Biochemist: What is the target, and where does the binder sit?

Structural biologist: It is a bacterial protein containing a PD-(D/E)XK nuclease domain. A nanobody sits against a patch of its helices and loops. All structures and outcomes here come from prediction rather than measurement, so real binding may differ.

Biochemist: The target sequence is: MTPQRSGGTRANLSGNRLERFVSEILEEIDYLYIEPNRFLPMRELEQPIYSRQFETGKSIYGKRRFVDLILYHPRLYPECLAIQCKWQASSGSVEEKYPYEVLSIHQNEYDTIIILDGGGYSAGAKQWLTNQSGKNRLKHVFNQGEFANYTNRGNLG

The starting nanobody, numbered sequentially rather than by an antibody scheme, is: QVQLVESGGGLVQAGGSLRLSCAASGFTFSISLSYWYRQAPGKEREWVAAINNRNGLTRYADSVKGRFTISRDNAKNTVYLQMNSLKPEDTAVYYCNVAVKLSGGRTRDYWGQGTQVTVSA

The predicted pose of the binder on its target:
Amino acid sequence: MTPQRSGGTRANLSGNRLERFVSEILEEIDYLYIEPNRFLPMRELEQPIYSRQFETGKSIYGKRRFVDLILYHPRLYPECLAIQCKWQASSGSVEEKYPYEVLSIHQNEYDTIIILDGGGYSAGAKQWLTNQSGKNRLKHVFNQGEFANYTNRGNLG
Amino acid sequence: QVQLVESGGGLVQAGGSLRLSCAASGFTFSISLSYWYRQAPGKEREWVAAINNRNGLTRYADSVKGRFTISRDNAKNTVYLQMNSLKPEDTAVYYCNVAVKLSGGRTRDYWGQGTQVTVSA
């Protein structure tokens, strides 16, 4: 049975764009897609793998929390790396959730990169989120181009 | 045209053994990962075993650990599942699934048509 991919829904086309962008980069550098329920056990095969919509535990309010992508690399990320994709085309309530996301990241067991794009966030929200980069579990906050450059330098393999 | 052909299924009494084979053809690169899945009537397809064809490392579902062994022969592009100590609950259609890295860098996922295994009490 082939893994079902998210996507094709009209309700989240911009979020699907960033997830597809990341997925395409990962597959270009030999990461294989694995369904979320098989991701952790398959790390024992020592093959770079990734999954999507992966449950990482609970948010700061105790709700089930999912990351957009998670990856494993036997050498570079043996404890995995989560990637959260934030597309915001206009200002509004979405950026009010950035502190909630960062606090929730700090509670989870996975180092995390946030990819933020779309251009609609306020300068203050972007600056605040960028300033969280490198603290605890939040390793980087990138836009789409910065993530591409990061991967081109071999940081994901 | 990539093709996966499973064989080796059949009817066996509980406690018996079967060896399944999955022969892959129609590509120019080696298989990266190989899997066996199974689907019992009225149930969802479930993963059974996996092998990294490159390094030989294996992983098994808890329900089959110690009884089933996955292996591969890369020269023949064939994956095997040795099933020992079979139980009636192992009755299912067994499917081979492989990941292949094709020319141009893309990895493709291929499935066989399945082979029936029936374990009688």
């Amino acid at each position: 049975m082939t893994p079902q991919r998210s996507g094709g829904t009209r309700a989240n086309l911009s979020g699907n764009r960033l997830e597809r962008f990341v997925s395409e980069i990962l597959e270009e550098i030999d990461y294989l897609y694995i369904e979320p329920n098989r991701f952790l056990p398959m790390r024992e095969l020592e093959q770079p793998i990734y999954s999507r919509q992966f449950e990482t535990g609970k948010s700061i309010y105790g709700k089930r929390r999912f990351v957009d992508l998670i990856l494993y690399h036997p050498r570079l990320y043996p404890e995995c790396l989560a990637i959260q994709c934030k597309w915001q085309a206009s200002s509004g309530s979405v950026e009010e959730k950035y502190p909630y996301e960062v606090l929730s990241i700090h509670q989870n067991e996975y180092d995390t990169i946030i990819i933020l794009d779309g251009g609609g966030y306020s300068a203050g929200a972007k600056q605040w989120l960028t300033n969280q980069s490198g603290k605890n579990r939040l390793k980087h906050v990138f836009n789409q181009g910065e993530f591409a450059n990061y991967t081109n330098r071999g940081n994901l393999g | 045209q990539v093709q996966l052909v499973e064989s080796g299924g059949g009817l066996v009494q509980a406690g018996g053994s079967l060896r399944l084979s999955c022969a892959a053809s129609g590509f120019t690169f080696s298989i990266s990962l190989s899997y066996w899945y199974r689907q019992a009537p009225g149930k969802e397809r479930e993963w059974v075993a996996a092998i990294n064809n490159r390094n030989g490392l294996t992983r098994y579902a808890d329900s089959v650990k110690g009884r089933f062994t996955i292996s591969r022969d890369n020269a023949k592009n064939t994956v095997y599942l040795q099933m020992n100590s079979l139980k009636p609950e192992d009755t299912a259609v067994y499917y081979c699934n492989v990941a292949v890295k094709l020319s141009g860098g893309r990895t493709r996922d291929y499935w066989g048509q399945g082979t029936q295994v029936t374990v009688s009490a």

The first design carries L33F, and my claim is that it impairs recognition. True?

Structural biologist: True, recognition is predicted to suffer badly. The binder's Leu33, in CDR1, lies against target Leu32 and Gln47, whereas phenylalanine leaves no reliable placement. Both are hydrophobic, so the rigid ring is probably too bulky. The starting sequence remains the template, meaning the best design so far.

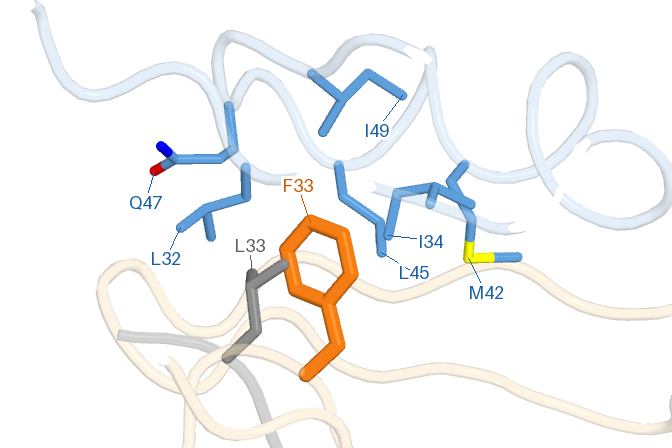
L33F near target Leu32, Leu45 and Gln47, with the old side chain gray, the new one orange and target residues blue. The close-ups each come from a single predicted structure, whose polar contacts are dashed; some don't hold up in repeat predictions, and the text doesn't count them.

Biochemist: Does R54N with T107I gain or lose affinity against the template?

Structural biologist: Neither; predicted affinity is about the same. In CDR2, the binder's Arg54 only grazes target Gln47, and asparagine makes no lasting contact. In CDR3, isoleucine rests on target Leu32 just as Thr107 does. Binder Tyr37 gains a hydrogen bond to target Arg38, without evident benefit. Neither swap is kept.

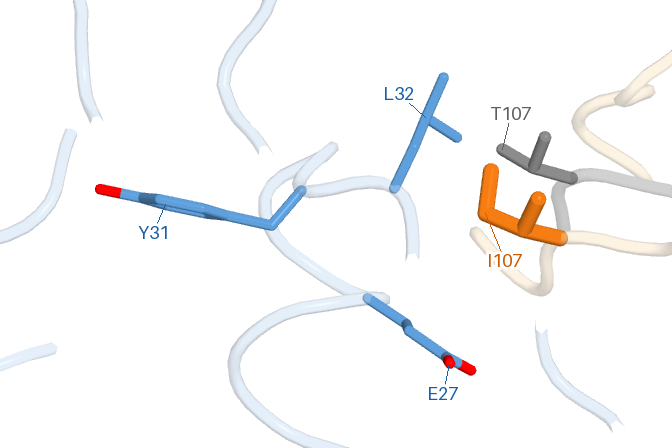
T107I beside target Glu27, Tyr31 and Leu32.

Biochemist: Will N52Y with G105K let the binder engage more strongly?

Structural biologist: No, far less strongly in the prediction, so both are dropped. The binder's Asn52, in CDR2, hydrogen-bonds to the backbone of target Leu45, and its Gly105, in CDR3, skims target Glu27 and Asp30. The variant finds no dependable pose. Tyrosine may overshoot that short bond, or the loop may need glycine's flexibility.

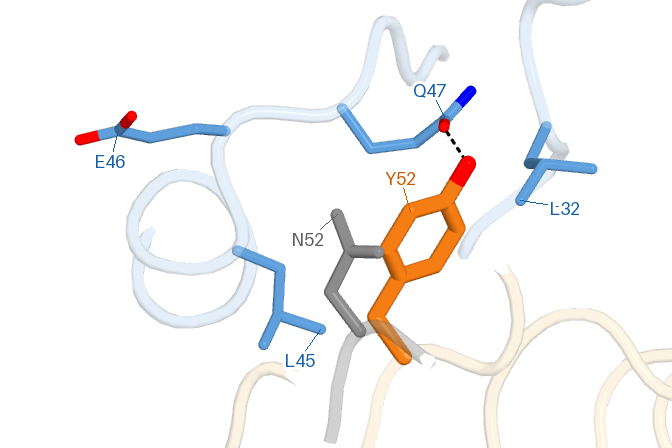
N52Y beside target Leu45, Glu46 and Gln47.

Biochemist: R108A: good idea or bad idea for binding?

Structural biologist: Good idea; predicted affinity rises, and this becomes the template. The binder's Arg108, in CDR3, has no steady partner, and alanine merely brushes target Gln4 and Ser6. But the pose shifts. Binder Ile31 now packs against target Asp30 and Leu32, and binder Leu33 reaches target Leu45. Binder Trp47 and Lys101 lose their packing on target Arg38 and Asp30, respectively. Removing a long, charged side chain seems to allow better seating.

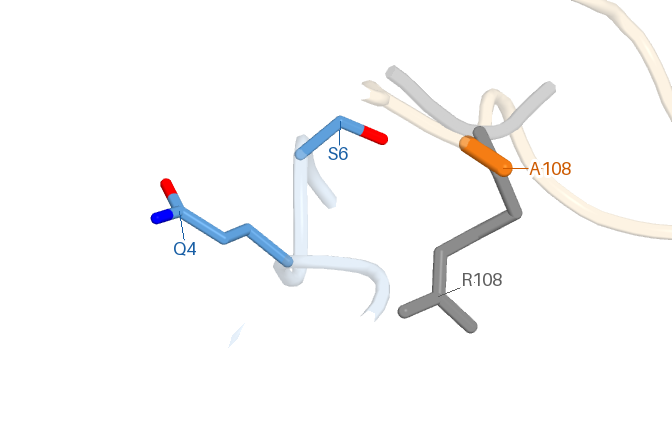
R108A near target Gln4 and Ser6.

Biochemist: Suppose I say I31K with R106T impairs recognition. Is that true?

Structural biologist: True, the predicted loss is large, and the template stays. The binder's Ile31, in CDR1, leans on target Asp30 and Leu32, while its Arg106, in CDR3, lightly touches target Glu27. The variant has no convincing placement. Lysine might suit the aspartate but is a poor partner for leucine, and losing arginine near a glutamate could also matter.

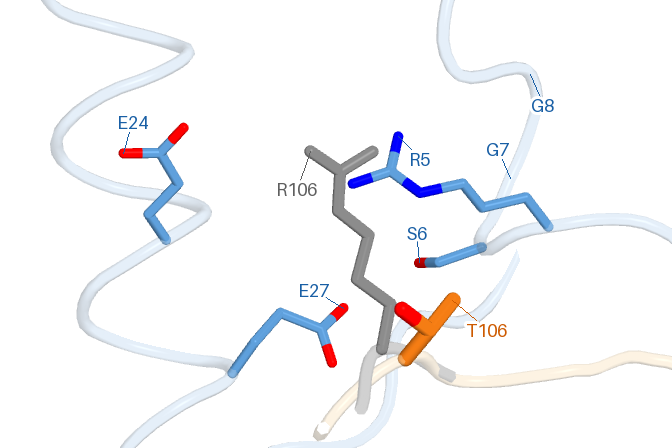
R106T near target Ser6, Glu24 and Glu27.

Biochemist: Is affinity gained or lost with N55T and A108L?

Structural biologist: Neither; computed affinity is roughly conserved, and the template is unchanged. In CDR2, the binder's Asn55 hydrogen-bonds to target Leu45's backbone, whereas threonine hardly reaches that residue. Leu108 loses the alanine's faint contacts, and binder Lys101 moves its salt bridge from target Asp30 to Glu27. Leucine being tolerated suggests the earlier gain came from removing arginine more than from alanine's smallness.

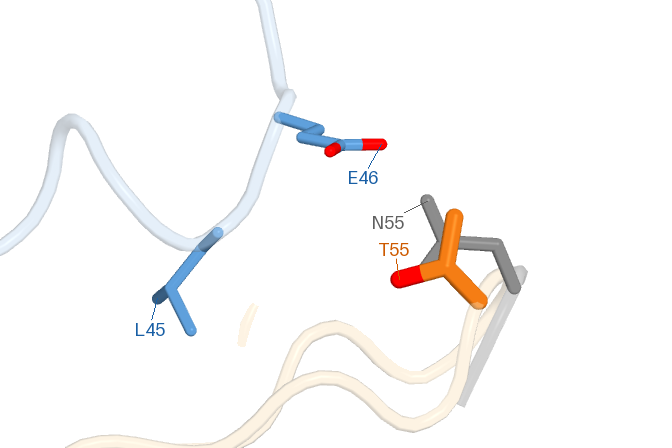
N55T beside target Leu45 and Glu46.

Biochemist: Would Y35K with I51F strengthen engagement?

Structural biologist: No, it is expected to be much weaker, and neither is retained. The binder's Tyr35, in CDR1, covers target Met42, and its Ile51, in CDR2, just grazes target Leu45. No trustworthy pose remains. Lysine puts a charge against methionine and near target Arg38, a plausible cause, though the larger Phe51 could distort the binder.

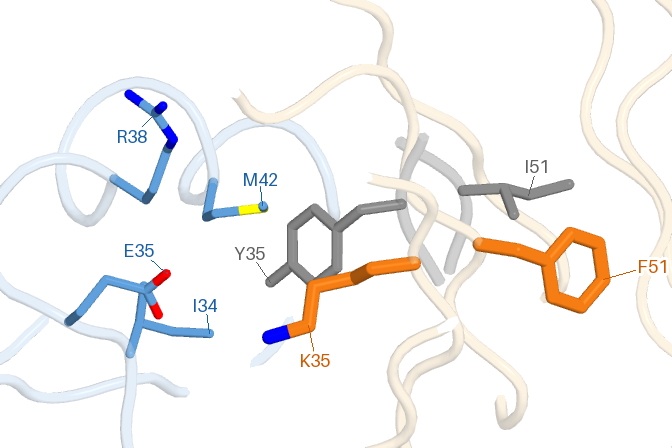
Y35K and I51F with target Ile34, Arg38 and Met42.

Biochemist: Is A50S a good or bad idea?

Structural biologist: Bad idea; predicted binding drops sharply, so alanine stays. The binder's Ala50, in CDR2, sits against target Met42, and serine leaves the placement uncertain. This single swap adds only a hydroxyl, which suggests that burying a polar group against this hydrophobic patch is costly.

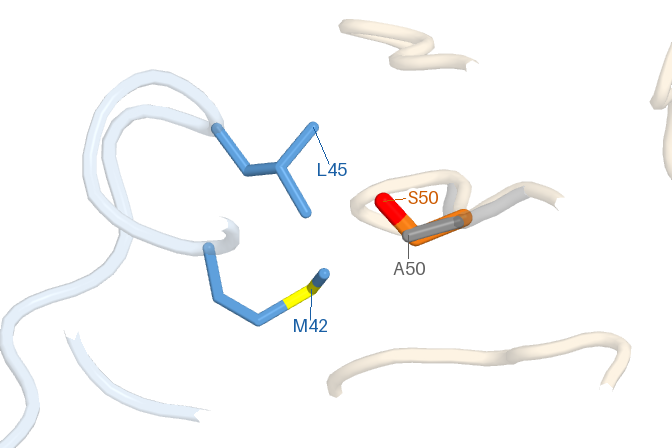
A50S beside target Met42 and Leu45.

Biochemist: V100Y with T107I impairs recognition: true or false?

Structural biologist: True, severely so in the model, and both are discarded. The binder's Val100, in CDR3, only brushes target Leu32. In this template its Thr107 hydrogen-bonds to target Ser6, Glu27 and Tyr33, and packs against Ser6, Leu32 and Tyr33. The variant has no reliable pose. Isoleucine is tolerated in the starting design, but here it would remove a hydroxyl that has partners. Tyr100 may also crowd the interface.

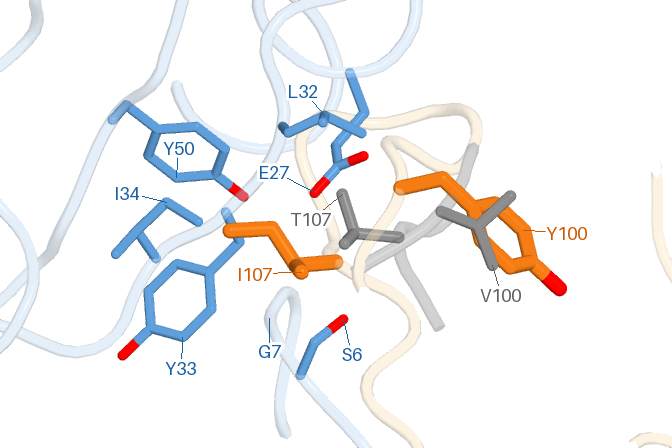
V100Y and T107I near target Glu27, Leu32 and Tyr33.

Biochemist: Does the design with I31L and D109E gain or lose affinity?

Structural biologist: It loses predicted affinity, and the template stands. The binder's Ile31 packs against target Asp30 and Leu32. Its Asp109, in CDR3, forms a backbone hydrogen bond with target Gln4 and a salt bridge with Arg38, while lying near the like-charged Glu35. Both swaps preserve chemistry, yet the pose becomes uncertain. Shape may matter, but this pair cannot tell us where.

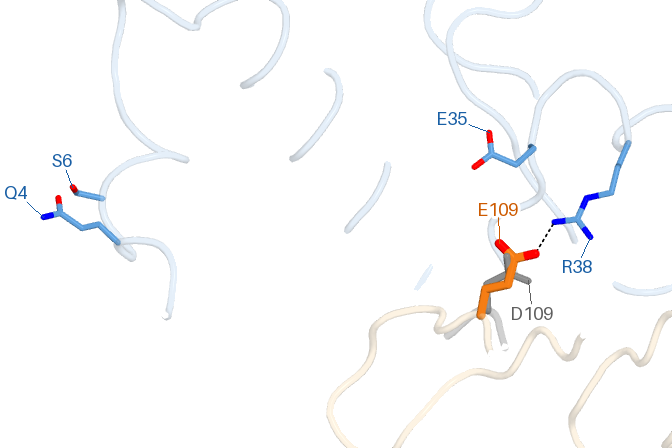
D109E among target Gln4, Glu35 and Arg38.

Biochemist: Will T107V with D109G give a stronger hold?

Structural biologist: No, a far weaker one is predicted, so neither is adopted. Valine resembles the binder's Thr107 in shape but lacks its hydroxyl, and glycine removes Asp109's salt bridge to target Arg38. No credible placement emerges. CDR3 probably depends on one or both of these polar anchors.

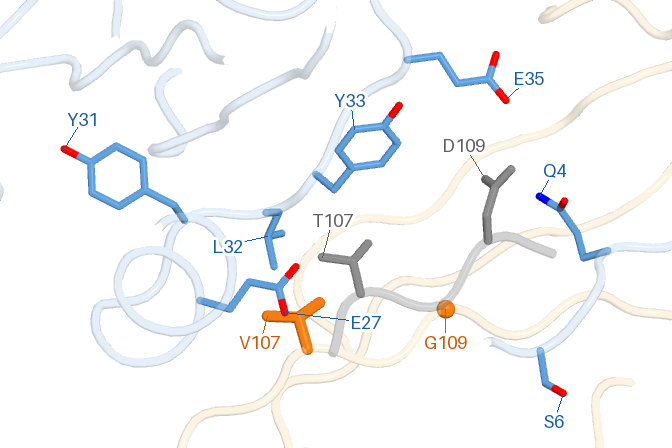
T107V and D109G near target Glu27, Tyr33 and Glu35.

Biochemist: What about Y35R with N52A, good or bad for binding?

Structural biologist: Bad; modelled binding falls steeply, with no settled pose, and the template stays. Arginine replaces the binder's ring on target Met42 with a positive charge, and alanine cannot make Asn52's hydrogen bond to target Leu45. This echoes the earlier changes at both positions, though none was made alone.

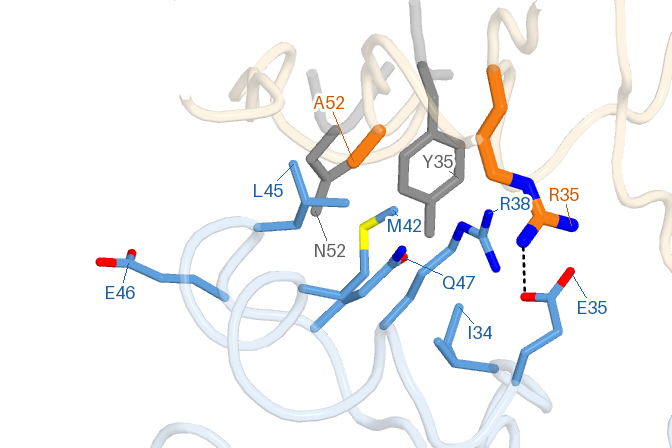
Y35R and N52A with target Arg38, Met42 and Leu45.

Biochemist: I propose that I51Y with T107L impairs recognition. True?

Structural biologist: True, the predicted damage is large, so both are set aside. The binder's Ile51 hardly touches target Leu45, so a ring there may instead disturb CDR2 itself. Leucine cannot reproduce Thr107's side-chain hydrogen bonds to target Glu27 and Tyr33. Either could explain why the variant has no dependable placement.

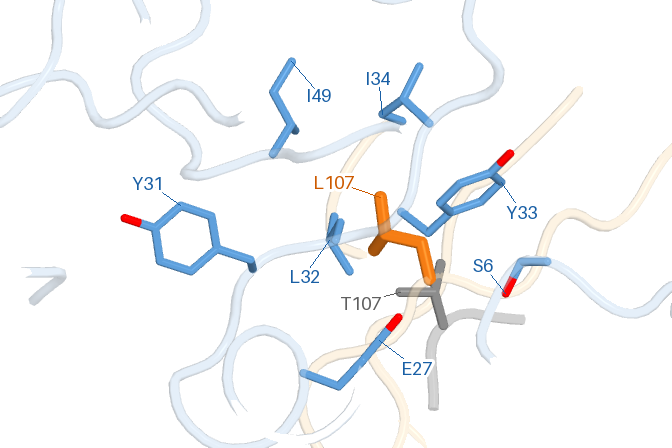
T107L near target Glu27, Leu32 and Tyr33.

Biochemist: Do L102D and D109E together gain or lose affinity?

Structural biologist: They gain a great deal of predicted affinity, giving a new template. Neither leucine nor aspartate at binder position 102, in CDR3, makes steady contact. Glu109 keeps the salt bridge to target Arg38 and remains near Glu35, but loses the backbone bond to Gln4. The pose shifts, and binder Lys101 trades its salt bridge with target Asp30 for one with Glu27, packs against Asp30 and hydrogen-bonds to Tyr31's backbone.

D109E also appears in the losing pair with I31L, so its partner swap matters. The benefit may come from reseating CDR3, but neither swap can take sole credit.

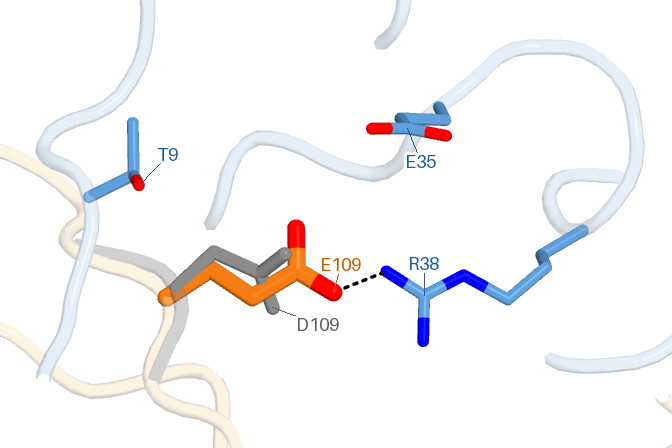
D109E near target Thr9, Glu35 and Arg38.

Biochemist: Does L33A with N52Q make the binder engage more strongly?

Structural biologist: No, much less strongly by prediction, and both are left behind. The binder's Leu33 now nestles among target Leu32, Leu45 and Gln47, where alanine would leave a gap. Glutamine retains Asn52's amide but may be too long for the bond to target Leu45. The variant has no reliable pose. Considering the phenylalanine result too, position 33 seems to need an intermediate size.

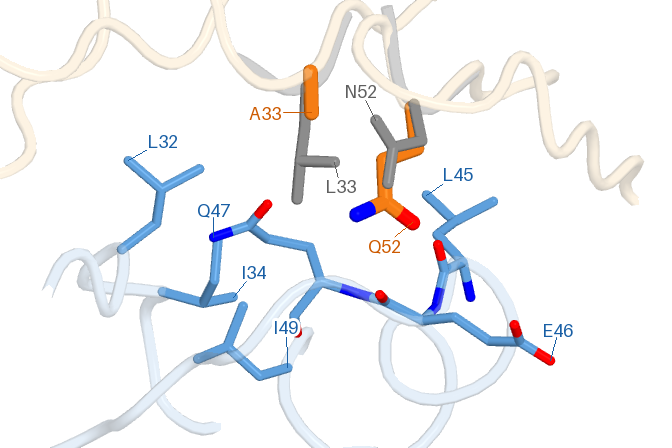
L33A and N52Q near target Leu32, Leu45 and Gln47.

Biochemist: S30G with L57R: a good idea or a bad one?

Structural biologist: A good one; expected affinity rises, and both enter the template. Binder position 30, in CDR1, has no steady contact before or after. In CDR2, Arg57 preserves leucine's packing on target Leu45 and Glu46 and adds a salt bridge to Glu46. Binder Asn52 gains packing on target Leu45, while binder Arg59 leaves Leu45 to pack and hydrogen-bond with target Pro41. Arginine's greasy stem and charged tip plausibly explain the gain, although glycine may contribute.

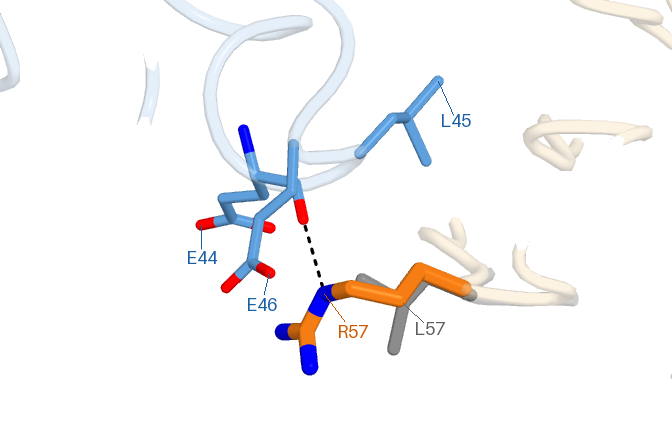
L57R beside target Glu44, Leu45 and Glu46.

Biochemist: G104S with T107S would impair recognition. True?

Structural biologist: Not true; predicted recognition stays about level, and the template is retained. Binder position 104, in CDR3, makes no lasting contact either way. Ser107 keeps threonine's hydrogen bonds to target Glu27 and Tyr33 and adds a backbone bond to Ala11, but stops packing on Leu32. Binder Ala99 picks up target Leu32, while binder Ile31, Asn52 and Lys101 lose some packing. In this pose, the hydroxyl at 107 appears to matter more than the methyl.

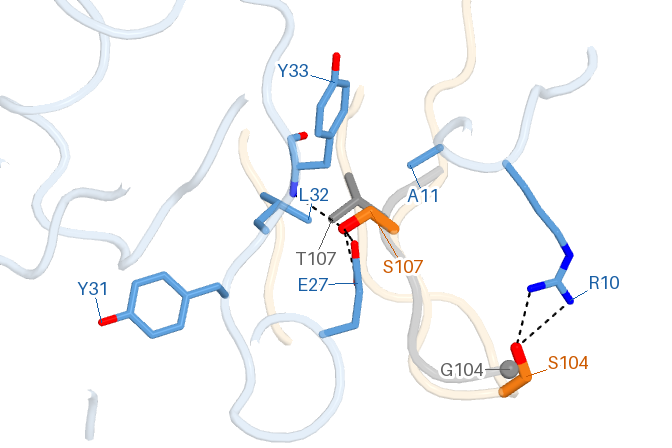
G104S and T107S with target Ala11, Glu27, Leu32 and Tyr33.

Biochemist: Which design is best overall?

Structural biologist: The one carrying S30G, L57R, L102D, R108A and D109E. It is predicted to bind far better than the start, with a confidently modelled interface.

Its sequence is: QVQLVESGGGLVQAGGSLRLSCAASGFTFGISLSYWYRQAPGKEREWVAAINNRNGRTRYADSVKGRFTISRDNAKNTVYLQMNSLKPEDTAVYYCNVAVKDSGGRTAEYWGQGTQVTVSA

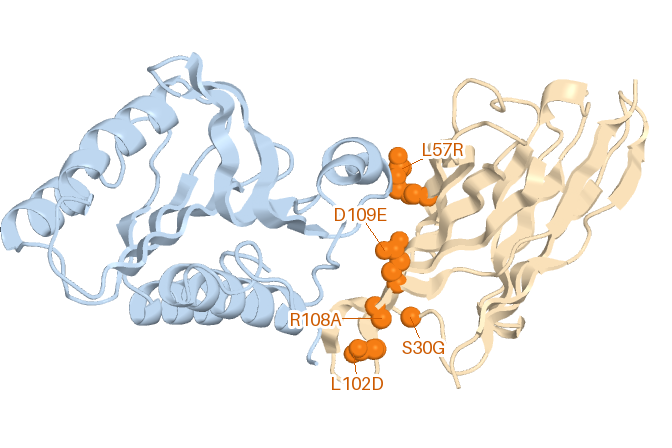
The final complex, with the target pale blue, the binder pale orange and side chains differing from the start as orange spheres.

Biochemist: So what does this target want from a binder?

Structural biologist: The predictions favor a closely fitted nonpolar center over target Leu32, Met42 and Leu45, supplied by binder Ile31, Leu33, Tyr35, Trp47 and Ala50. Beside it, they favor a short amide at binder position 52 for target Leu45's backbone, and a small hydroxyl side chain at 107 for target Glu27 and Tyr33.

Around that center they favor complementary charges: binder Arg57, Arg59 and Lys101 pair with target Glu46, Glu44 and Glu27, respectively. Binder Glu109 pairs with target Arg38, which also hydrogen-bonds to binder Tyr37 and Asn97.

The clearest things to avoid, from single swaps, are phenylalanine at binder position 33, serine at 50 and arginine at 108. Paired swaps also caution against positive charges at 31 or 35, rings at 51 or 100, replacing Asn52, and removing the hydroxyl at 107 once it has partners.